The target is a bacterial protein annotated as a predicted antitoxin with an HTH domain.

Target sequence: MQLTLDIPEKFFAYQTPKELIRLLKLNTAIDLYRRGKLSAGAAAEFVGDLDRYEFLYECRQHGIEPQTYDNVEELQAEIDNIHAARC

Starting minibinder: SMSPSNPFRILFRILTRILTAILSKMLDRLAEEGSDEEAEVTIKFRIKSPEGVKEVEATFRAKP

In silico complex, binder last:
């Protein structure tokens, strides 16, 4: 499966494409692990630069906050009106 | 940082969340299709500038 995205260079003025890719790997691994789709070991391999214990540490950082990201959600099309966070 | 005067940081966060959701759903569906093999998604970023297009590619592999 392949996706192609055309992105203007200005988008990367404050962070690099490598930083985006690393963040995508980490966030996706955490999501699949939290939903029981990957083991901790498989999730660490998915990220590629973490072992199992480092990966579980990252999970705690994302799971320490209560589920009070109740309605801040950035998935809606309204850039100025974002409610709900999703794990 | 969360500077209000920098719309590209806001767009970066939105893009990251959208792509994470897409990647998670695509990898989850590929694993559910009865394959014990790796689920794989490739994203090609075509970075456009006045000087041309630079391509960066990333592969996301998950083994259930």
């Amino acid at each position: 499966m392949q996706l192609t995205l055309d992105i203007p260079e200005k988008f990367f003025a404050y962070q690099t494409p490598k930083e985006l890719i690393r963040l995508l790997k980490l966030n996706t691994a955490i999501d699949l692990y939290r939903r029981g789709k990957l083991s901790a070991g498989a999730a660490a391999e998915f990220v590629g630069d973490l072992d199992r214990y480092e990966f579980l540490y990252e999970c705690r950082q994302h799971g320490i906050e209560p589920q009070t990201y109740d309605n801040v959600e950035e998935l809606q099309a309204e850039i100025d009106n974002i409610h709900a966070a999703r794990c | 940082s969360m500077s209000p005067s920098n719309p590209f940081r806001i767009l970066f966060r939105i893009l990251t969340r959208i792509l994470t959701a897409i990647l998670s759903k695509m990898l989850d569906r590929l694993a559910e299709e009865g394959s014990d093999e790796e689920a794989e998604v490739t994203i090609k970023f075509r970075i456009k500038s006045p000087e041309g297009v630079k391509e960066v590619e990333a592969t996301f592999r998950a083994k259930p």

Every structure and binding outcome here comes from a computed prediction, not a measurement.

Step 1. What does L11I/R46D/F60I do to the starting binder? Its helix residue L11 touches target F11, R46 on its first strand forms a salt bridge with target D6, and F60 on its second strand meets target L24, K25 and F46.

Prediction: The modelled interface deteriorates, so the start remains the working design. The pose shifts, binder D46 faces a like charge in target D6, and I60 misses target L24. Repulsion and lost packing may both contribute.

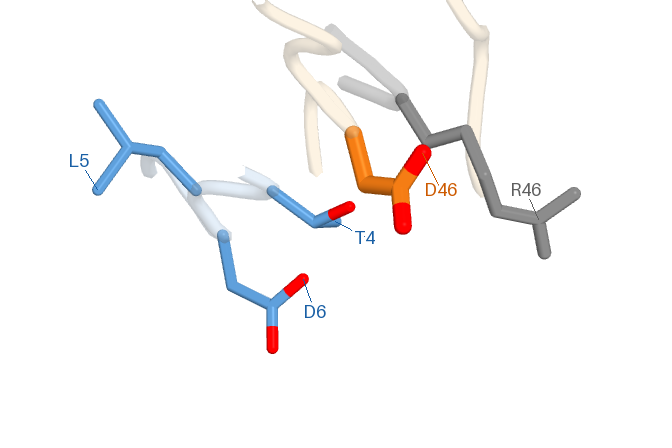
R46D beside target T4, L5 and D6, with the old side chain gray, the new one orange and target residues blue. Here and below, any dashes link polar atoms that lie close in one sampled model; some don't hold up in repeat predictions, and the text doesn't count them.

Step 2. Does D28E/E51K matter? Binder helix residue D28 pairs with target R35 and K37, while loop residue E51 has no steady contact.

Prediction: Computed binding is about the same, and neither edit is kept. The longer E28 makes the same salt bridges and K51 stays free, suggesting that either acid suits this basic patch.

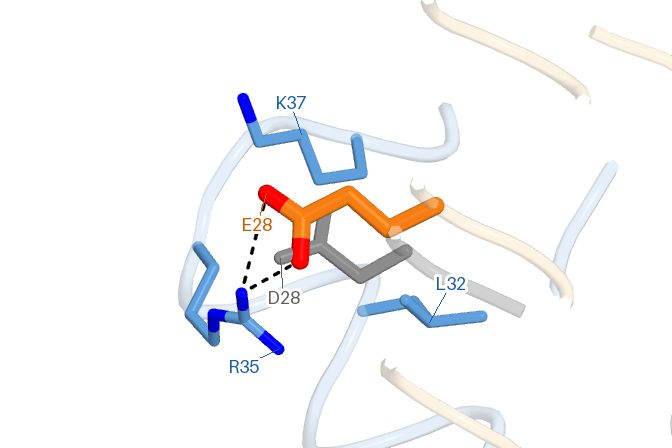
D28E near target L32, R35 and K37.

Step 3. How does E40V/F45Q/R61L fare? On the binder's strands, F45 nestles among target L5, I7, L20 and I21, while E40 grazes target M1 and R61 grazes target F46.

Prediction: Modelled binding is much weaker, and the edits are dropped. In a shifted pose, V40 pairs with the target's backbone and Q45 lies against target F12 and P17. Taking an aromatic ring out of a hydrophobic pocket is the likeliest cost.

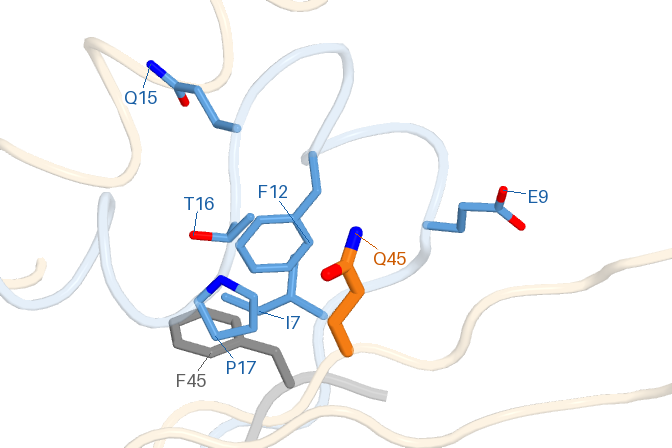
F45Q near target I7, F12 and P17, with the old binder laid onto the new pose.

Step 4. What follows from P7L/F12L/D28E in the binder's helix? P7 has no steady contact, F12 touches target Q15, L20 and L23, and D28 pairs with target R35 and K37.

Prediction: The modelled interface improves, and this becomes the working design. L12 trades target L23 for F11, L7 stays free, and E28 keeps the salt bridges. Since D28E looked neutral earlier, a better fit at 12 or a more regular helix without P7 seems the likelier explanation.

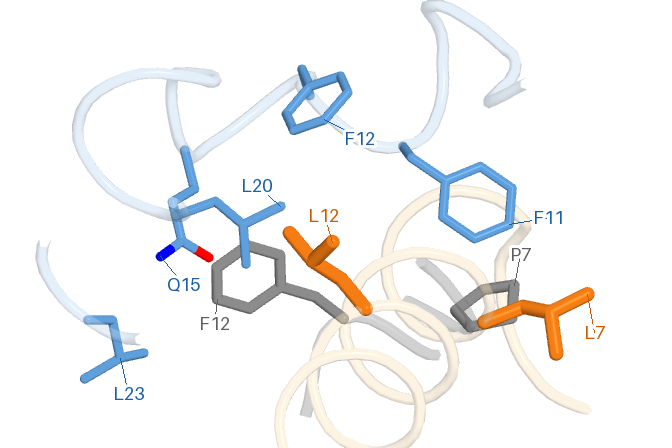
F12L and P7L with target F11, Q15, L20 and L23.

Step 5. What about F8P/K44I? Binder helix residue F8 touches target K10 and F11, while strand residue K44 rests on target T4 and makes backbone hydrogen bonds with target L3 and L5.

Prediction: The variant comes out about level and is set aside. P8 still touches target F11, and I44 adds target Q2. The backbone bonds survive, which probably explains the tolerance at 44.

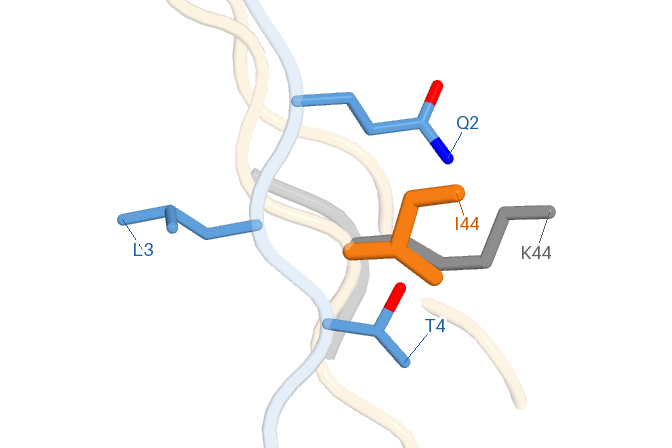
K44I beside target Q2, L3 and T4, with the old binder laid onto the new pose.

Step 6. Where does F45E/K48M/A58K lead? On the binder's strands, F45 fills the hydrophobic pocket, K48 forms a salt bridge with target D6, and A58 touches target I21.

Prediction: These edits are computed to be highly unfavorable and are discarded. No reliable pose emerges, so new contacts cannot be read. Burying charge at 45, and perhaps 58, is a plausible cause, in keeping with the glutamine variant at 45.

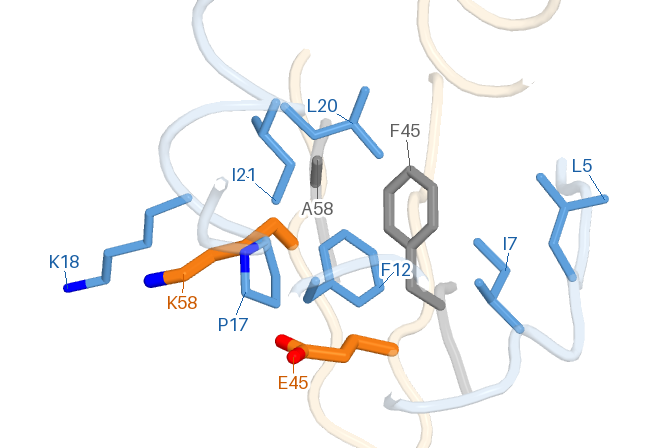
F45E and A58K laid onto the earlier pose, near target L5, I7, L20 and I21.

Step 7. What would you expect from R17P/T59V? Binder helix residue R17 has no steady partner, and T59 on the second strand only brushes target K25.

Prediction: The pair is predicted to boost binding greatly and joins the working design. Neither residue gains a contact, but the pose shifts: binder L7 now meets target K10 and F11, while F8 leaves them and reaches target F12. Proline may reshape the helix, though the edited residues' own contacts do not explain the gain, and neither edit is tested alone.

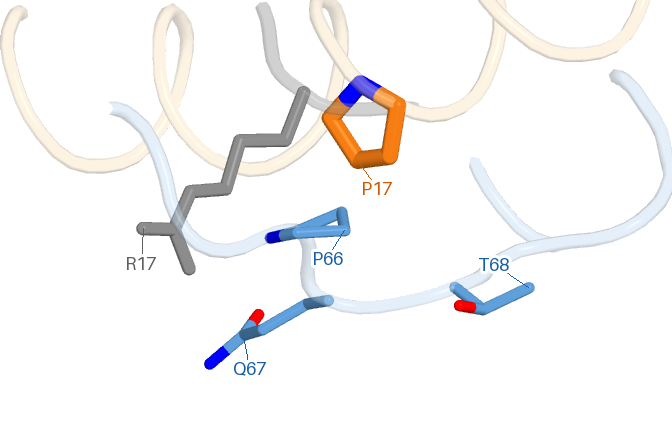
R17P near target P66, Q67 and T68, with the old binder laid onto the new pose.

Step 8. How does L15K/I18R/K44L compare? In the binder's helix, L15 lies against target L5 and L24, and I18 now has no steady contact. Strand residue K44 pairs with target L3 and L5.

Prediction: It comes out far behind in the prediction and is dropped. K15 keeps only glancing contacts, R18 reaches target I82, and the shifted pose loses the new contacts of binder L7 and F8. L44 preserves the strand pairing, so suspicion falls mainly on the charge at hydrophobic position 15.

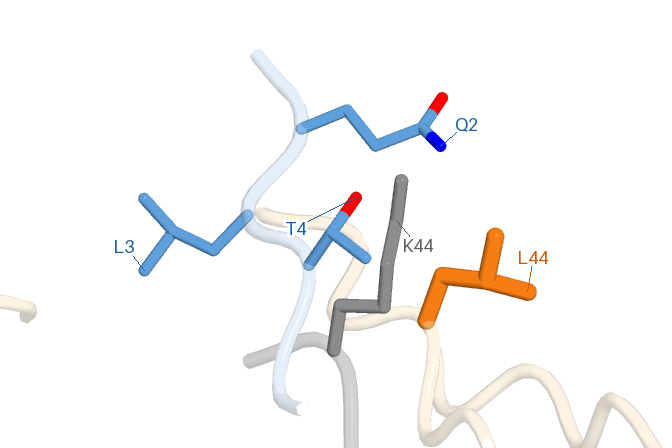
K44L beside target Q2, L3 and T4.

Step 9. What happens with K44I/K48I? Both binder lysines bond through their backbones to the target's strand, and K48 also forms a salt bridge with target D6.

Prediction: Computed binding hardly changes, and the lysines stay. The isoleucines retain the backbone bonds, so the lost salt bridge appears dispensable.

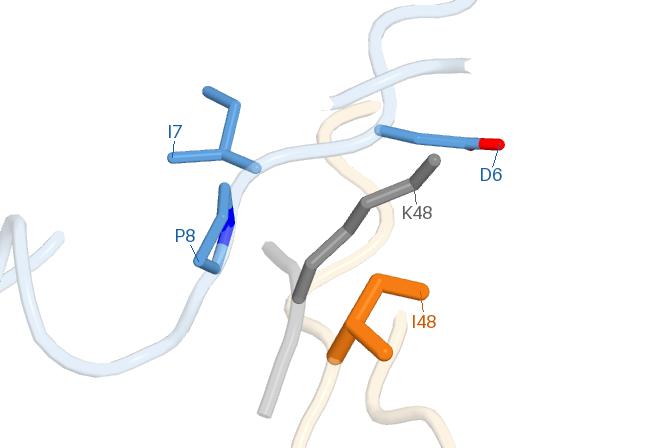
K48I beside target D6, I7 and P8.

Step 10. How does the binder's helix take I18W/L19D/I22S? I18 lacks a steady partner, L19 touches target L24, and I22 touches target M1.

Prediction: The modelled interface deteriorates sharply, leaving no dependable pose, and the working design stands. Aspartate against a target leucine is a likely liability, although the bulky tryptophan or polar serine could share the blame.

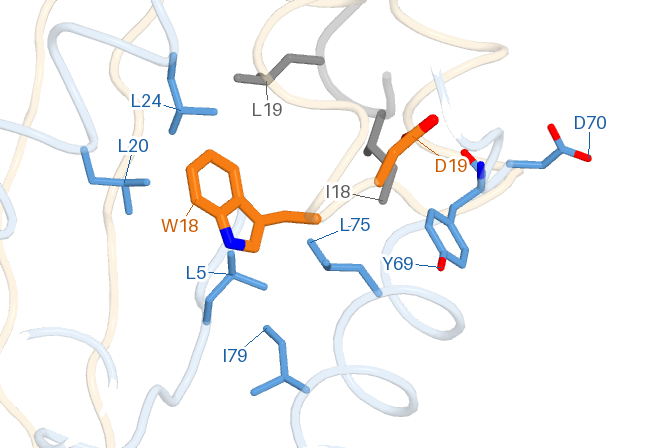
I18W and L19D laid onto the earlier pose, near target L5, L24, L75 and I79.

Step 11. What comes of F8S/I14Y/A62F? In the binder's helix, F8 contacts target F12, Q15, E19, L20 and L23, and I14 meets target L75 and E78. Strand residue A62 touches target L38 and F46.

Prediction: Expected binding is weaker, so nothing is kept. S8 hydrogen-bonds to target F11 and Q15, Y14 reaches target T68 and Y69, and F62 adds target L32. These gains may not repay the loss of the ring at 8, or position 62 may be crowded.

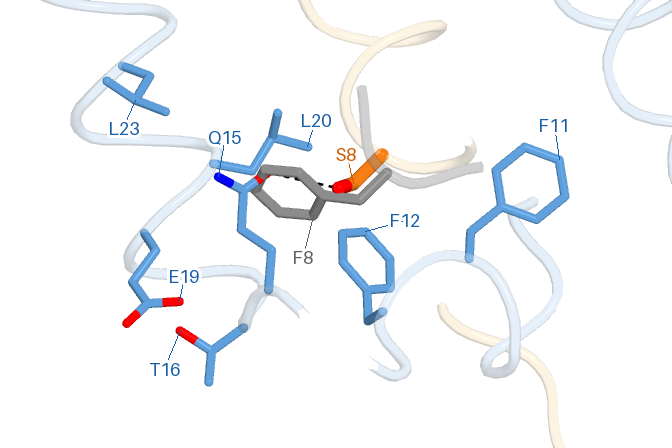
F8S among target F11, F12, Q15, L20 and L23.

Step 12. Which way does F8P/I22L/K48V go? Binder F8 occupies that same broad patch, helix residue I22 touches target M1, and strand residue K48 pairs with target D6.

Prediction: The set is predicted to diminish binding greatly and is rejected. The pose shifts, P8 and L22 merely skim the target, and V48 keeps its backbone bonds. Proline at 8 was tolerated in step 5, so F8 has probably become more important since moving in step 7.

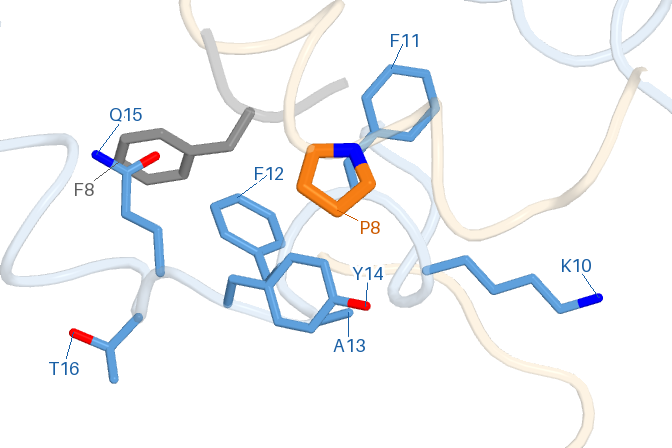
F8P near target K10, F11, F12 and Y14.

Step 13. Does I10Y/E57T make a difference? Neither I10 in the binder's helix nor E57 on its second strand steadily touches the target.

Prediction: The computed result is essentially a tie, and the working design is unchanged. Y10 reaches target E78 while T57 stays free, suggesting that this peripheral contact adds little.

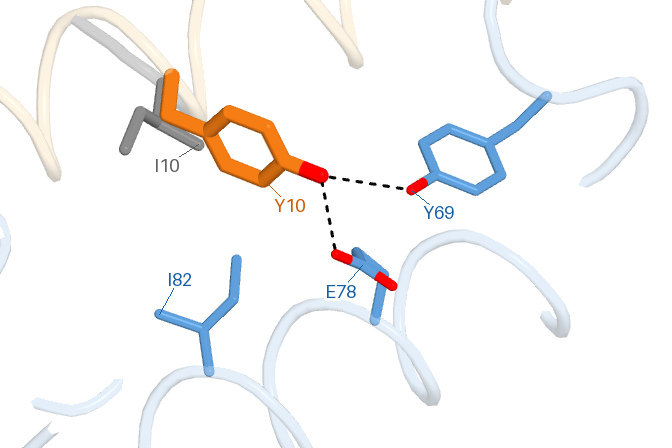
I10Y near target Y69, E78 and I82.

Step 14. What is the effect of V41I/A62V on the binder's strands? V41 grazes target M1 and L3, and A62 sits against target L38 and F46.

Prediction: The pair is computed to be unfavorable and is left out. I41 settles against target L3, and V62 keeps alanine's partners, so the contacts do not explain the loss. Tight space at 62 would fit both this result and step 11.

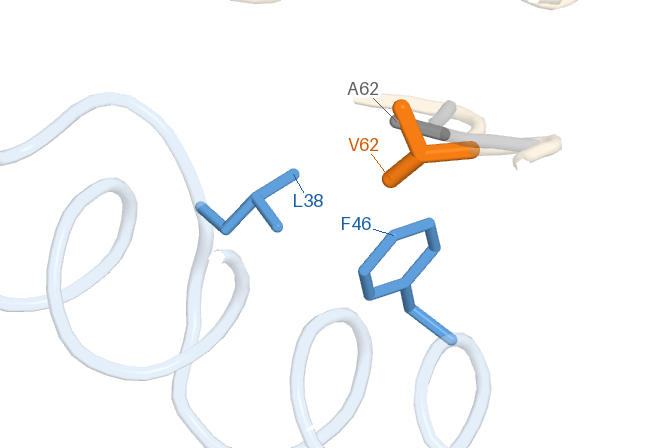
A62V against target L38 and F46.

Step 15. How does P4G/I18M/I47A turn out? In the binder's helix, P4 touches target Y14 and I18 is free, while strand residue I47 meets target E9, F12 and P17.

Prediction: Modelled binding is weaker, and the edits are not retained. M18 gains target L3 and L75, but G4 and A47 scarcely reach the target, and binder K48 loses its salt bridge. The smaller residues probably give up useful packing.

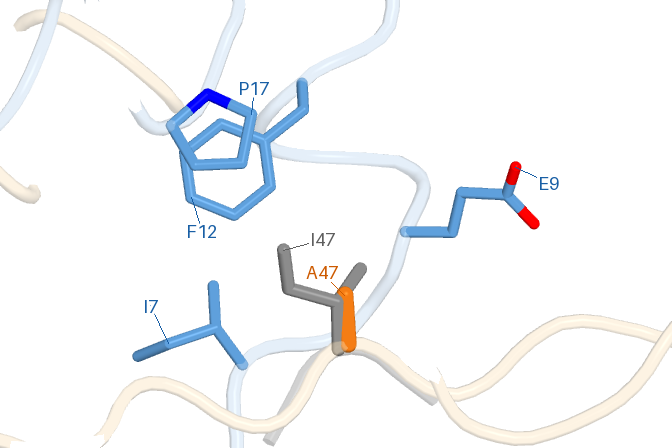
I47A near target I7, E9, F12 and P17.

Step 16. And I18S/S24Q in the binder's helix? I18 has no steady partner, and S24 lightly brushes target L32 and K37.

Prediction: Computed binding holds roughly steady, so the working design stays. S18 remains free, while Q24 hydrogen-bonds to target R35 and leans on target K37. Such a bond may gain little over bonding to water.

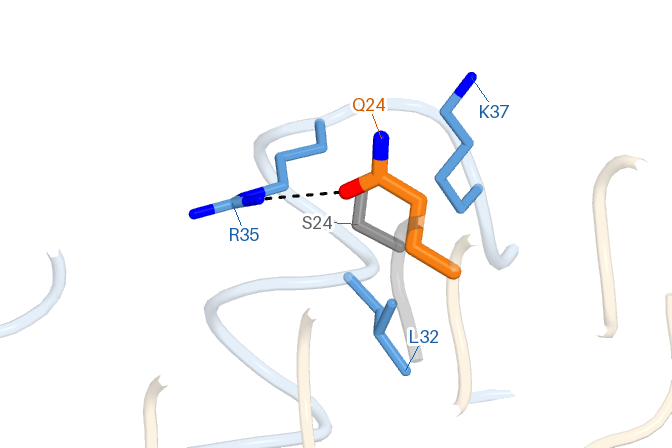
S24Q near target L32, R35 and K37.

Step 17. What does P17T/V41D/F60I bring? Binder helix residue P17 has no steady contact. On the strands, V41 grazes target M1 and L3, and F60 meets target L24, K25 and F46.

Prediction: The variant falls far behind in the prediction and is discarded. T17 touches target Q67, D41 touches target M1, and I60 again misses target L24. Binder E40 also loses its backbone bond to target M1. Aspartate may fray the strand, with the loss of the proline or the ring adding to the cost.

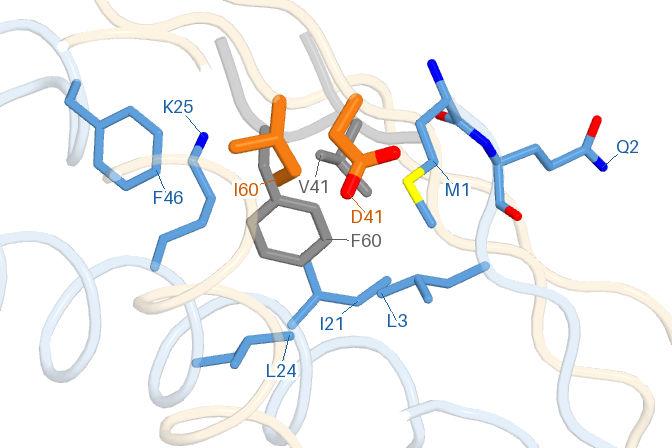
F60I and V41D with target M1, L3, L24, K25 and F46.

Step 18. Where does L27F/I43V/F45I land? Binder helix residue L27 touches target L38, strand residue I43 contacts target L3 and L5, and F45 fills its pocket.

Prediction: The modelled interface deteriorates, and the edits are dropped. F27 adds target L32 and K37, but V43 barely reaches its partners and I45 loses target L5 and L20. The setback is milder than in the variants with polar residues at 45, suggesting that both hydrophobicity and size count.

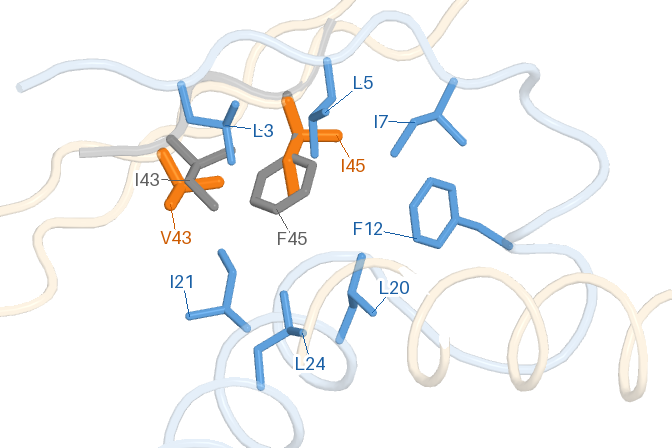
F45I and I43V among target L3, L5, I7, L20 and I21.

The best design overall is that of step 7, which carries P7L/F12L/R17P/D28E/T59V and has far stronger predicted binding than the start.

Final sequence: SMSPSNLFRILLRILTPILTAILSKMLERLAEEGSDEEAEVTIKFRIKSPEGVKEVEAVFRAKP

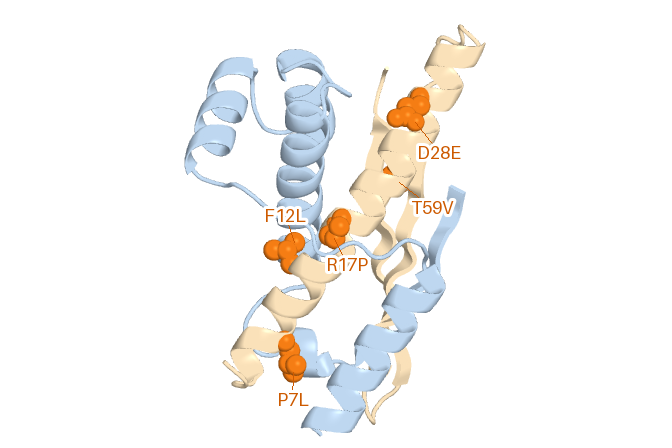
The final complex, with the target pale blue, the binder pale orange and side chains that differ from the start as orange spheres.

The predictions favor a binder whose strand at positions 40 to 48 pairs with the target's N-terminal backbone. Side chains at 44 and 48 can vary, whereas the preferred designs keep aromatic rings at 45 and 60, isoleucines at 43 and 47, and a small residue at 62. On the binder's helix, they favor phenylalanine at 8, leucines at 7, 12, 15 and 19, and the pose seen with P17 and V59 together, with an acid at 28 facing target K37.

Because the edits came in groups, these preferences are inferences. They argue against polar or charged residues at binder positions 15, 19, 41 and 45, an acid at 46 facing target D6, and trading central hydrophobic packing for extra contacts at the rim.